Substitutions in a minibinder against a bacterial plasmid stabilization protein

The target is a bacterial plasmid stabilization system protein, or possibly one domain of it: MREISFSSSFKRSFKKRIKGNVDLEAKFWQKVERFTADPFDQSLKTHKLSGKLDELWSFSVDYDARVLFYFTDEGNAVFVDIGSHDEVY

The starting design is a minibinder of 77 residues: PPDVDFTGHPVRIELPGGYYVIVMDDDDPEDGDDDLIVYVFEYKGDDADLIAEEDVPASWTEDDVTRLALRIVRAYQ

Structure prediction before any mutation:
Amino acid sequence: MREISFSSSFKRSFKKRIKGNVDLEAKFWQKVERFTADPFDQSLKTHKLSGKLDELWSFSVDYDARVLFYFTDEGNAVFVDIGSHDEVY
Amino acid sequence: PPDVDFTGHPVRIELPGGYYVIVMDDDDPEDGDDDLIVYVFEYKGDDADLIAEEDVPASWTEDDVTRLALRIVRAYQ
Repeated sequence: MREISFSSSFKRSFKKRIKGNVDLEAKFWQKVERFTADPFDQSLKTHKLSGKLDELWSFSVDYDARVLFYFTDEGNAVFVDIGSHDEVY
Repeated sequence: PPDVDFTGHPVRIELPGGYYVIVMDDDDPEDGDDDLIVYVFEYKGDDADLIAEEDVPASWTEDDVTRLALRIVRAYQ
């Protein structure tokens, strides 16, 4: 099973931008379930960002919210940011 | 760049009756108070409904969270 970890920056963004919006919180955790089963599930619209060696990726929580993450060498994932397009880019 | 200050991952607790819990720590040094966010979900086929969200003290154990979640599920049913 793929493990998901949250960085400190992710937790700060989540508290600031997501917590308190019950619908978005519920959607986030529903997407995390799908991500755990398959990071490339069609509903996630996962794509690699234009990037350097760090291989940063994003997936969609809602049309207004995305998660930025990277894969570890062991195939686990670290979520590093969440928010609207303007907030995460 | 990714944040290398890696503090943890969410805890998942399976409950009887088709429910589960997600626990996320709210580790914000600005507050000085660390809480846990407890989410209780009900399985709905391949999806799940969020039935409760509670902030609880960071000192709570998984046993404490499980007791709370079972009370919530019992009240929800």

The site on the target combines a strand (I4, S5, F6), helical residues (F10, K11, R12, F14, K15, V22, E25, A26, W29, Q30, E33) and the loop residue K19. Nothing here has been assayed: all structures and effects on binding are a model's predictions.

Each mutant is built on and compared with the best design so far, called the reference, which at first is the starting design. Residues belong to the binder unless marked as the target's.

Mutant 1 is Y20G+E53D, in strands 2 and 4. The starting design has no reliable placement on the target, so the old residues' contacts are unknown. Would the pair be a gain or a loss for binding?

Prediction: A loss, and the reference stays. The mutant cannot be placed reliably either, so contacts offer no explanation. Glycine often destabilizes a strand, which may contribute.

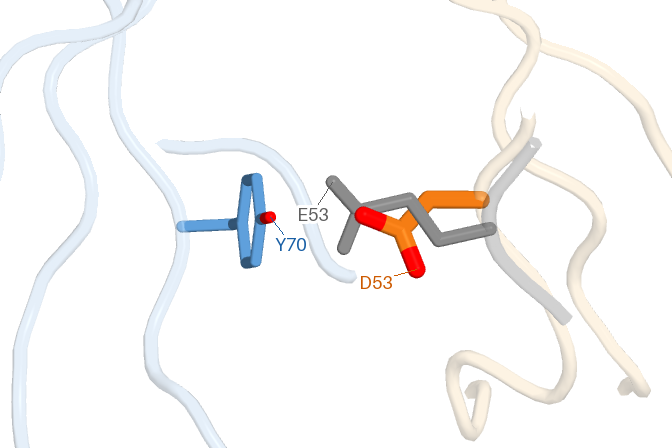
E53D near target Y70, with the old binder laid onto the new pose; close-ups show the old side chain in gray, the new one in orange and target residues in blue. Each close-up shows one of several predicted models, with close polar atoms joined by dashes; the text counts only contacts that most of the models share.

Mutant 2 is M24S+Y39W, in strands 2 and 3, again with no known contacts to go on. Is it likely to be harmful to binding?

Prediction: Yes, likely harmful, so it is set aside. The placement remains uncertain, and the effect of a small polar serine cannot be separated from that of a bulky tryptophan.

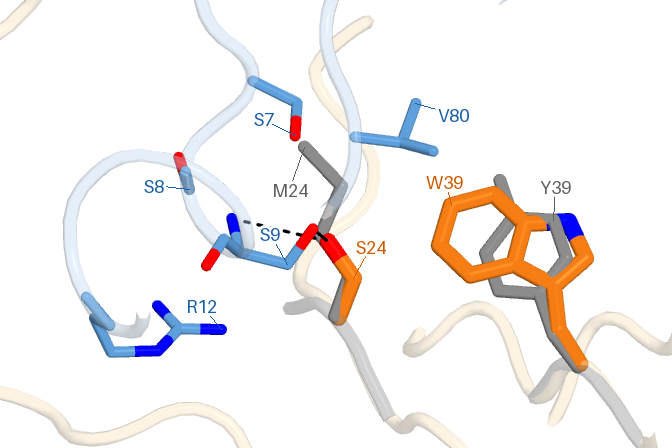
M24S+Y39W with target S7, S8, S9, R12 and V80, the old binder laid onto the new pose.

Mutant 3 is D26A, which removes from strand 2 a negative charge whose partners are unknown. How is the thermodynamic favourability of binding affected?

Prediction: It goes up, and D26A enters the reference. The binder now takes a definite position, with A26 against target K15. Lysine has a long hydrocarbon stem beneath its charge, and a nonpolar residue may suit that stem better than aspartate does.

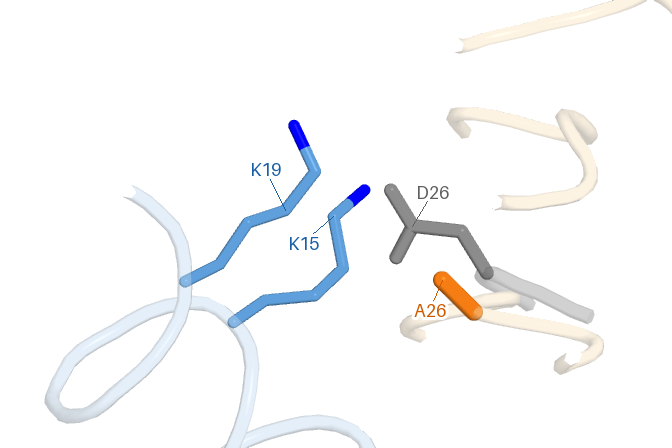
D26A with target K15 and K19.

Mutant 4 is R12K+A26L. In strand 1, binder R12 forms a salt bridge with target E33, while binder A26 rests on target K15. How does this mutant compare with the reference?

Prediction: It probably outperforms the reference, and both substitutions are kept. K12 preserves the salt bridge and also packs against target E33. L26 reaches target K11, F14 and K15, although D25 loses a salt bridge to target K11. Broader nonpolar contact is a plausible reason, but either substitution could be responsible.

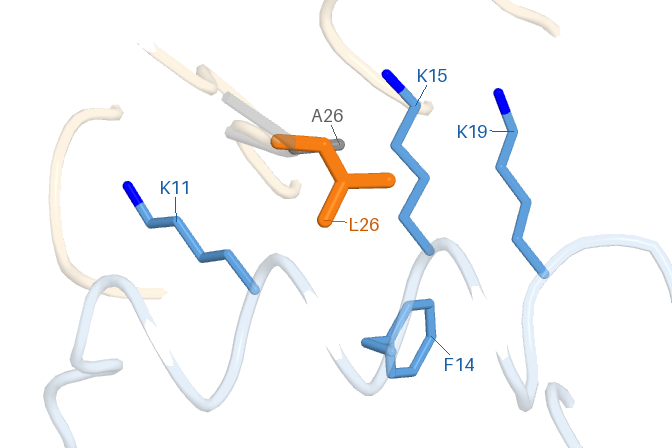
A26L with target K11, F14, K15 and K19.

Mutant 5 is M24F+E53Y. M24 lies against target F6, F14 and W29, and E53 sits near the like charge of target E25. Would this be a gain or a loss for binding?

Prediction: Neither one, so the reference is unchanged. F24 keeps those aromatic partners and adds target F10, while Y53 leans on target E25. The added contacts bring no evident benefit, though opposing effects could be cancelling.

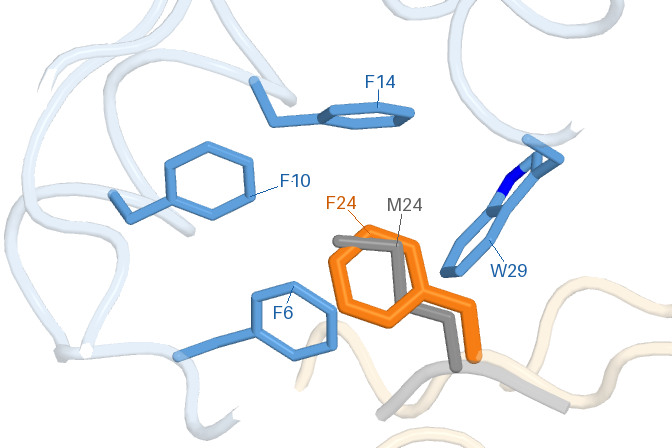
M24F with target F6, F10, F14 and W29.

Mutant 6 is T7G, at a loop threonine that only grazes target K11. Is it likely to harm binding?

Prediction: No, likely neutral, and T7 stays. G7 makes a backbone hydrogen bond to target K11, a benefit perhaps offset by the greater flexibility of glycine.

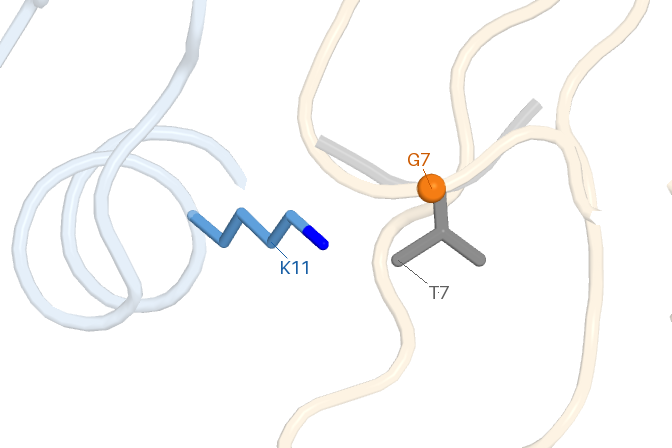
T7G with target K11.

Mutant 7 is L26F+E53G. L26 contacts target K11, F14 and K15, and E53 is still close to target E25. What happens to the thermodynamic favourability of binding?

Prediction: It goes down sharply, and the pair is dropped. F26 touches target F6, K11 and F14 but leaves target K15, M24 loses target F14, and G53 has no lasting contact. The rigid ring may disturb neighbouring packing, the glycine may weaken strand 4, or both.

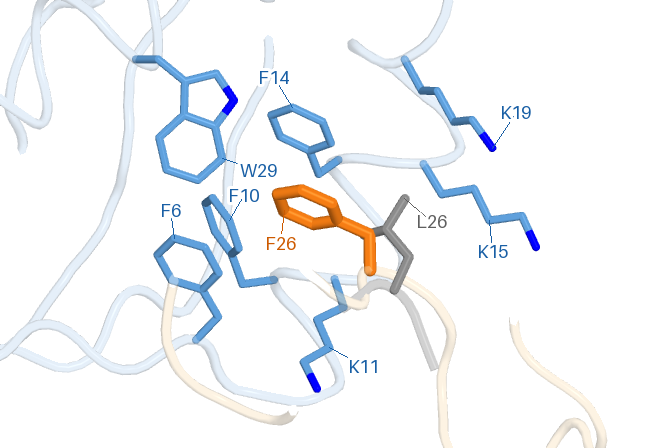
L26F with target F6, F10, K11, F14, K15, K19 and W29.

Mutant 8 is A48I, in strand 4, where the alanine's backbone hydrogen-bonds to target Q30. How does it fare against the reference?

Prediction: It probably underperforms the reference, so A48 remains. I48 keeps the hydrogen bond and adds packing against target W29 and Q30. These contacts do not explain the decline, though a branched side chain may be awkward to fit here.

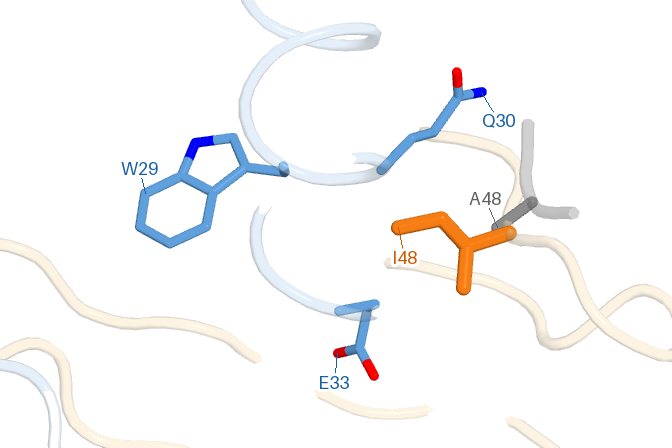
A48I with target W29, Q30 and E33.

Mutant 9 is I37W, in strand 3, where isoleucine lies against target K19. Would binding gain or lose?

Prediction: It would lose, and I37 is retained. W37 spreads across target F14, K15 and K19. Touching more residues need not mean fitting better, and the large ring may crowd an area that L26 already occupies.

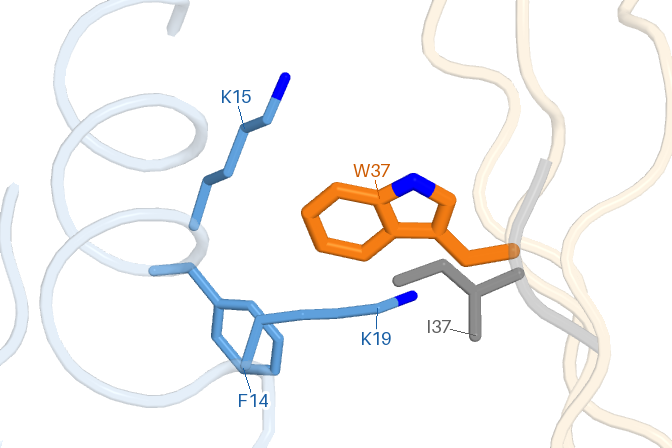
I37W with target F14, K15 and K19.

Mutant 10 is D35I, at a strand 3 aspartate with no persistent target contact. Is it likely to be harmful to binding?

Prediction: No, likely beneficial, and it becomes the reference. I35 only brushes target K19, but L26 now packs against that lysine too. The benefit may be indirect, with a compact, strand-favouring residue helping its neighbours settle onto the target.

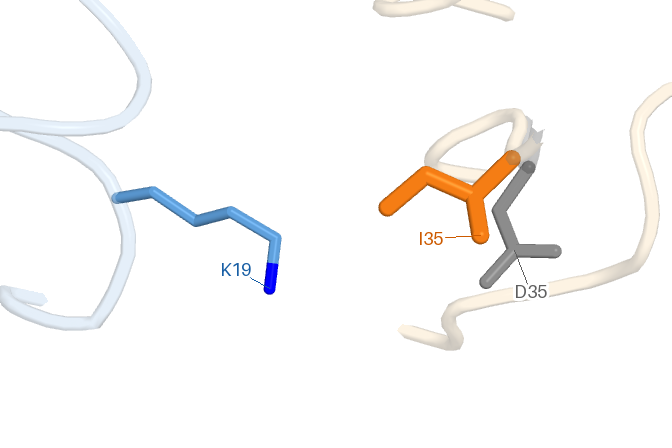
D35I with target K19.

Mutant 11 is F41I, in strand 3, where the phenylalanine meets target W29. How does the thermodynamic favourability of binding respond?

Prediction: It goes down a great deal, so F41 stays. I41 still touches target W29. Elsewhere, P10 loses target I4, M24 gains target F10, A48 packs against target Q30, and a backbone hydrogen bond to target K11 passes from D27 to D25. Isoleucine probably cannot replace a flat ring against tryptophan, and the interface seems to shift in response.

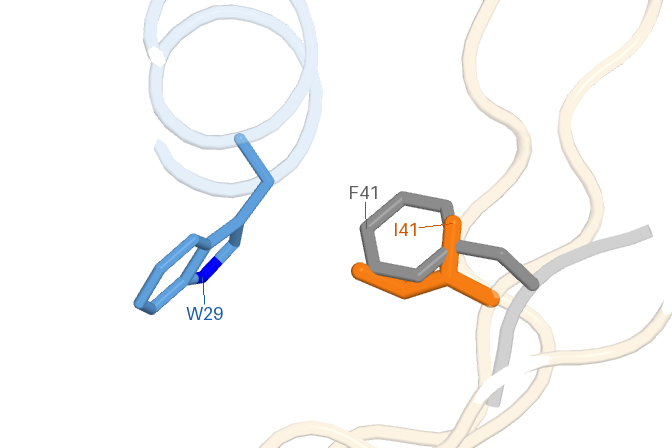
F41I with target W29.

Mutant 12 is D27N+E53D. In strand 2, D27 makes a backbone hydrogen bond to target K11, while E53 neighbours the acidic target E25. How does this binder compare with the reference?

Prediction: It probably matches the reference and is not carried forward. N27 keeps the backbone bond and D53 keeps the like-charge pairing, so the interface chemistry appears little changed.

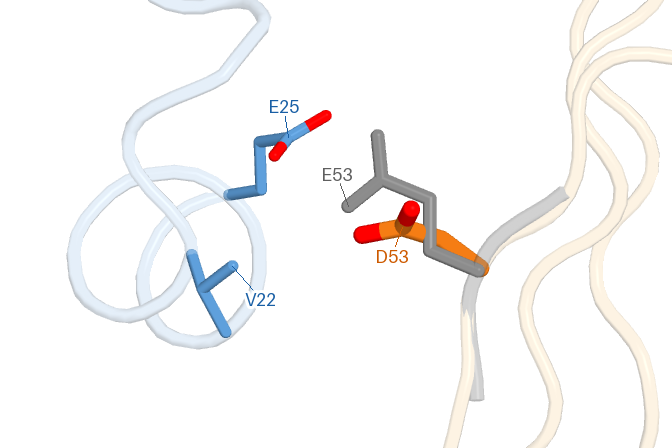
E53D with target V22 and E25.

Mutant 13 is H9G+D31V, both in loops. H9 lightly touches target I4 and S5, and D31 forms a salt bridge with target K15. Would the pair be a gain or a loss for binding?

Prediction: A gain, and both join the reference. G9 skims target I4, S5 and F6, and V31 gives up the salt bridge to pack against target K11. M24 gains target F10, and D25 takes over from D27 the backbone bond to target K11. Glycine may ease the loop's approach, or valine may add useful nonpolar contact, but neither is tested alone.

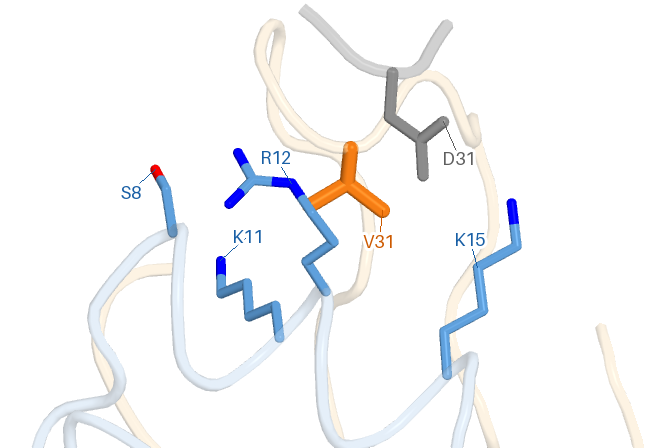
D31V with target S8, K11, R12 and K15.

Mutant 14 is G8H+Y39I. Loop residue G8 hydrogen-bonds backbone to backbone with target F6. Y39 hydrogen-bonds to target E25 and lies against target E25 and W29. Is the change likely to harm binding?

Prediction: Yes, likely very harmful, and it is discarded. The binder no longer has a dependable position on the target. Isoleucine lacks tyrosine's ring and hydroxyl, and histidine may not allow the loop shape that glycine does, so either could be the cause.

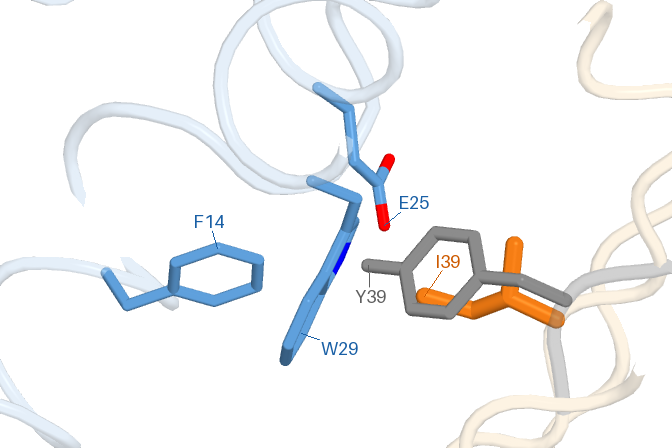
Y39I with target F14, E25 and W29.

Mutant 15 is G9Q+D33Y. G9 is in faint contact with target I4, S5 and F6, while D33, in strand 3, packs against target K15 and forms a salt bridge with it. How is the thermodynamic favourability of binding affected?

Prediction: It goes down, and the reference stands. Q9 hydrogen-bonds to target E3 and rests on target S5, but P10 loses target I4. Y33 still touches target K15, without the salt bridge. The lost charge pair or a displaced loop may outweigh the new hydrogen bond.

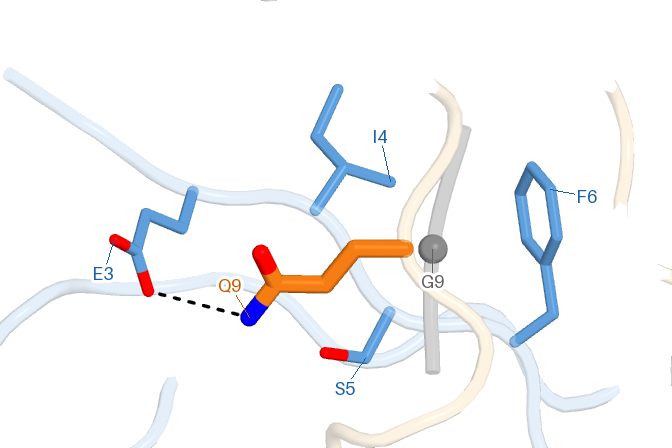
G9Q with target E3, I4, S5 and F6.

Mutant 16 is I35F, at the strand 3 isoleucine that just reaches target K19. How does it measure up to the reference?

Prediction: It probably underperforms the reference, so I35 is kept. F35 packs against target K15 and K19. Meanwhile E30 loses its salt bridge to target R12, and D28 comes into contact with that arginine. Since isoleucine beats both aspartate and phenylalanine here, shape seems to matter as well as nonpolar character.

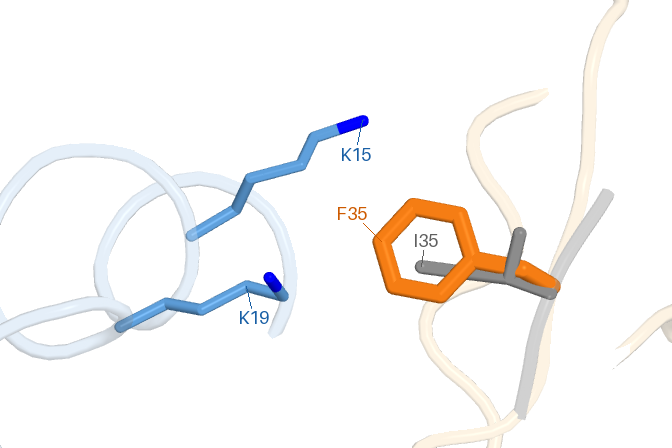
I35F with target K15 and K19.

Mutant 17 is D25H+E53V. In strand 2, D25 makes a backbone hydrogen bond to target K11, and E53 remains near target E25. Would this be a gain or a loss for binding?

Prediction: A gain, and this mutant becomes the reference. H25 keeps the backbone bond and V53 lightly touches target E25. L26 picks up packing against target K15, while E30 loses its salt bridge to target R12. Valine may relieve repulsion while supporting the strand. However, mutants 5 and 7 also remove that charge without a net gain, and H25 may contribute.

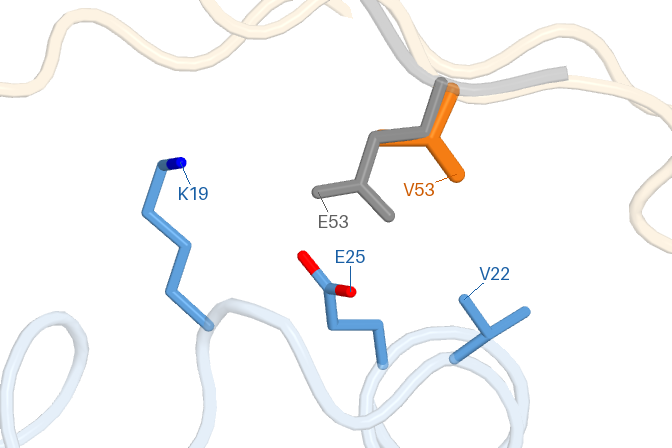
E53V with target K19, V22 and E25.

Mutant 18 is Y20E+H25Y, both in strand 2. Y20 grazes target E33, and H25 holds the backbone bond to target K11. Is the pair likely to be harmful to binding?

Prediction: Yes, likely harmful, and neither is kept. E20 brings a like charge close to target E33, and Y25 retains only slight contact with target K11. The salt bridge to target K15 moves from D33 to D28. Repulsion and the missing hydrogen bond are both plausible costs.

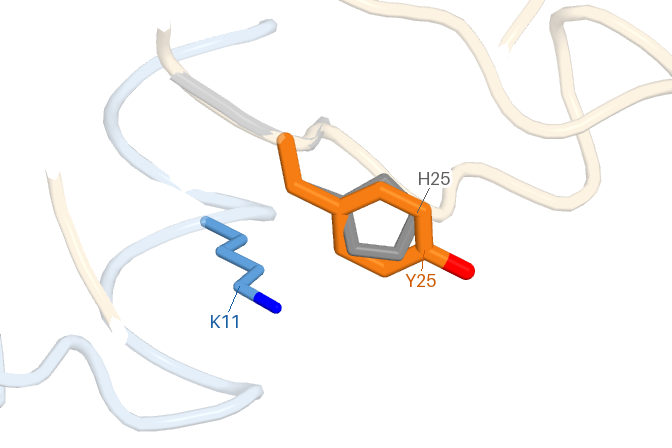
H25Y with target K11.

Mutant 19 is L26M+Y39F. L26 lies against target K11, K15 and K19. Y39 packs with target E25 and W29 and hydrogen-bonds to the glutamate. What happens to the thermodynamic favourability of binding?

Prediction: It goes down steeply, and the reference is unchanged. Both substitutions are chemically conservative, yet the mutant cannot be placed with confidence. Losing the tyrosine hydroxyl may matter, as may exchanging leucine for the more flexible methionine.

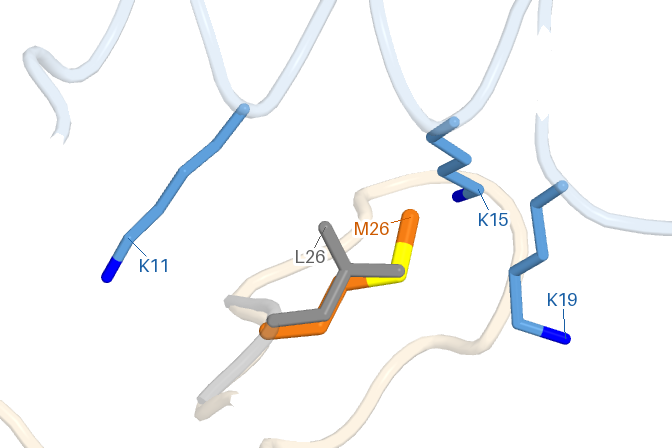
L26M with target K11, K15 and K19, the mutant laid onto the earlier design's pose.

The best design overall is mutant 17, which differs from the start by H9G+R12K+D25H+D26L+D31V+D35I+E53V. It is predicted to be far better than the starting design, and its interface is modelled with confidence.

Its sequence is: PPDVDFTGGPVKIELPGGYYVIVMHLDDPEVGDDILIVYVFEYKGDDADLIAVEDVPASWTEDDVTRLALRIVRAYQ

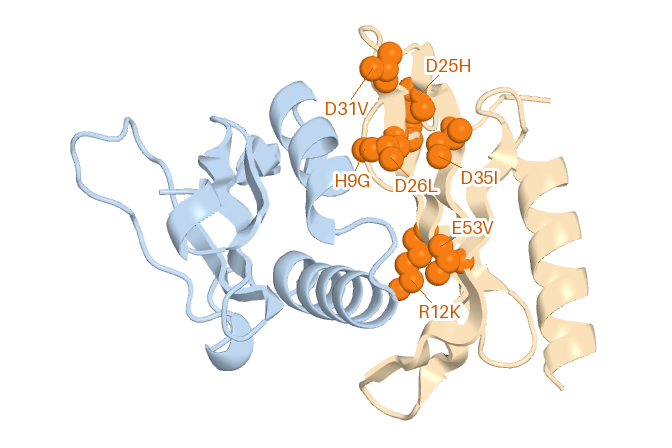
The whole final complex, with the target in pale blue, the binder in pale orange and the side chains that differ from the start as orange spheres.

Against this target, the predictions favour a sheet that covers the aromatic patch with nonpolar side chains. P10, I22, M24, Y39 and F41 all meet target W29. M24 also reaches target F6 and F14, P10 reaches target I4 and F6, and L50 rests on target A26. Position 41 strongly prefers phenylalanine to isoleucine. Tyrosine, with its hydrogen bond to target E25, looks best kept at 39, although it is only ever replaced alongside another residue.

Along target K11, K15 and K19, the predictions favour medium-sized aliphatic side chains: leucine at 26 and isoleucine at 35 and 37. Complementary charges accompany this packing, with K12 paired to target E33, D27 to target K11, D33 to target K15 and D55 to target K19. Backbone hydrogen bonds link H25 to target K11 and A48 to target Q30. Glycine at 9 and valine at 31 and 53 are also favoured, though only as members of pairs.

The predictions argue against adding bulk simply to make more contacts, as with phenylalanine at 35, tryptophan at 37 or isoleucine at 48. With less certainty, because the evidence comes from paired substitutions, they also disfavour new glycines in strands, an acid beside target E33, and replacing G8, L26 or D33.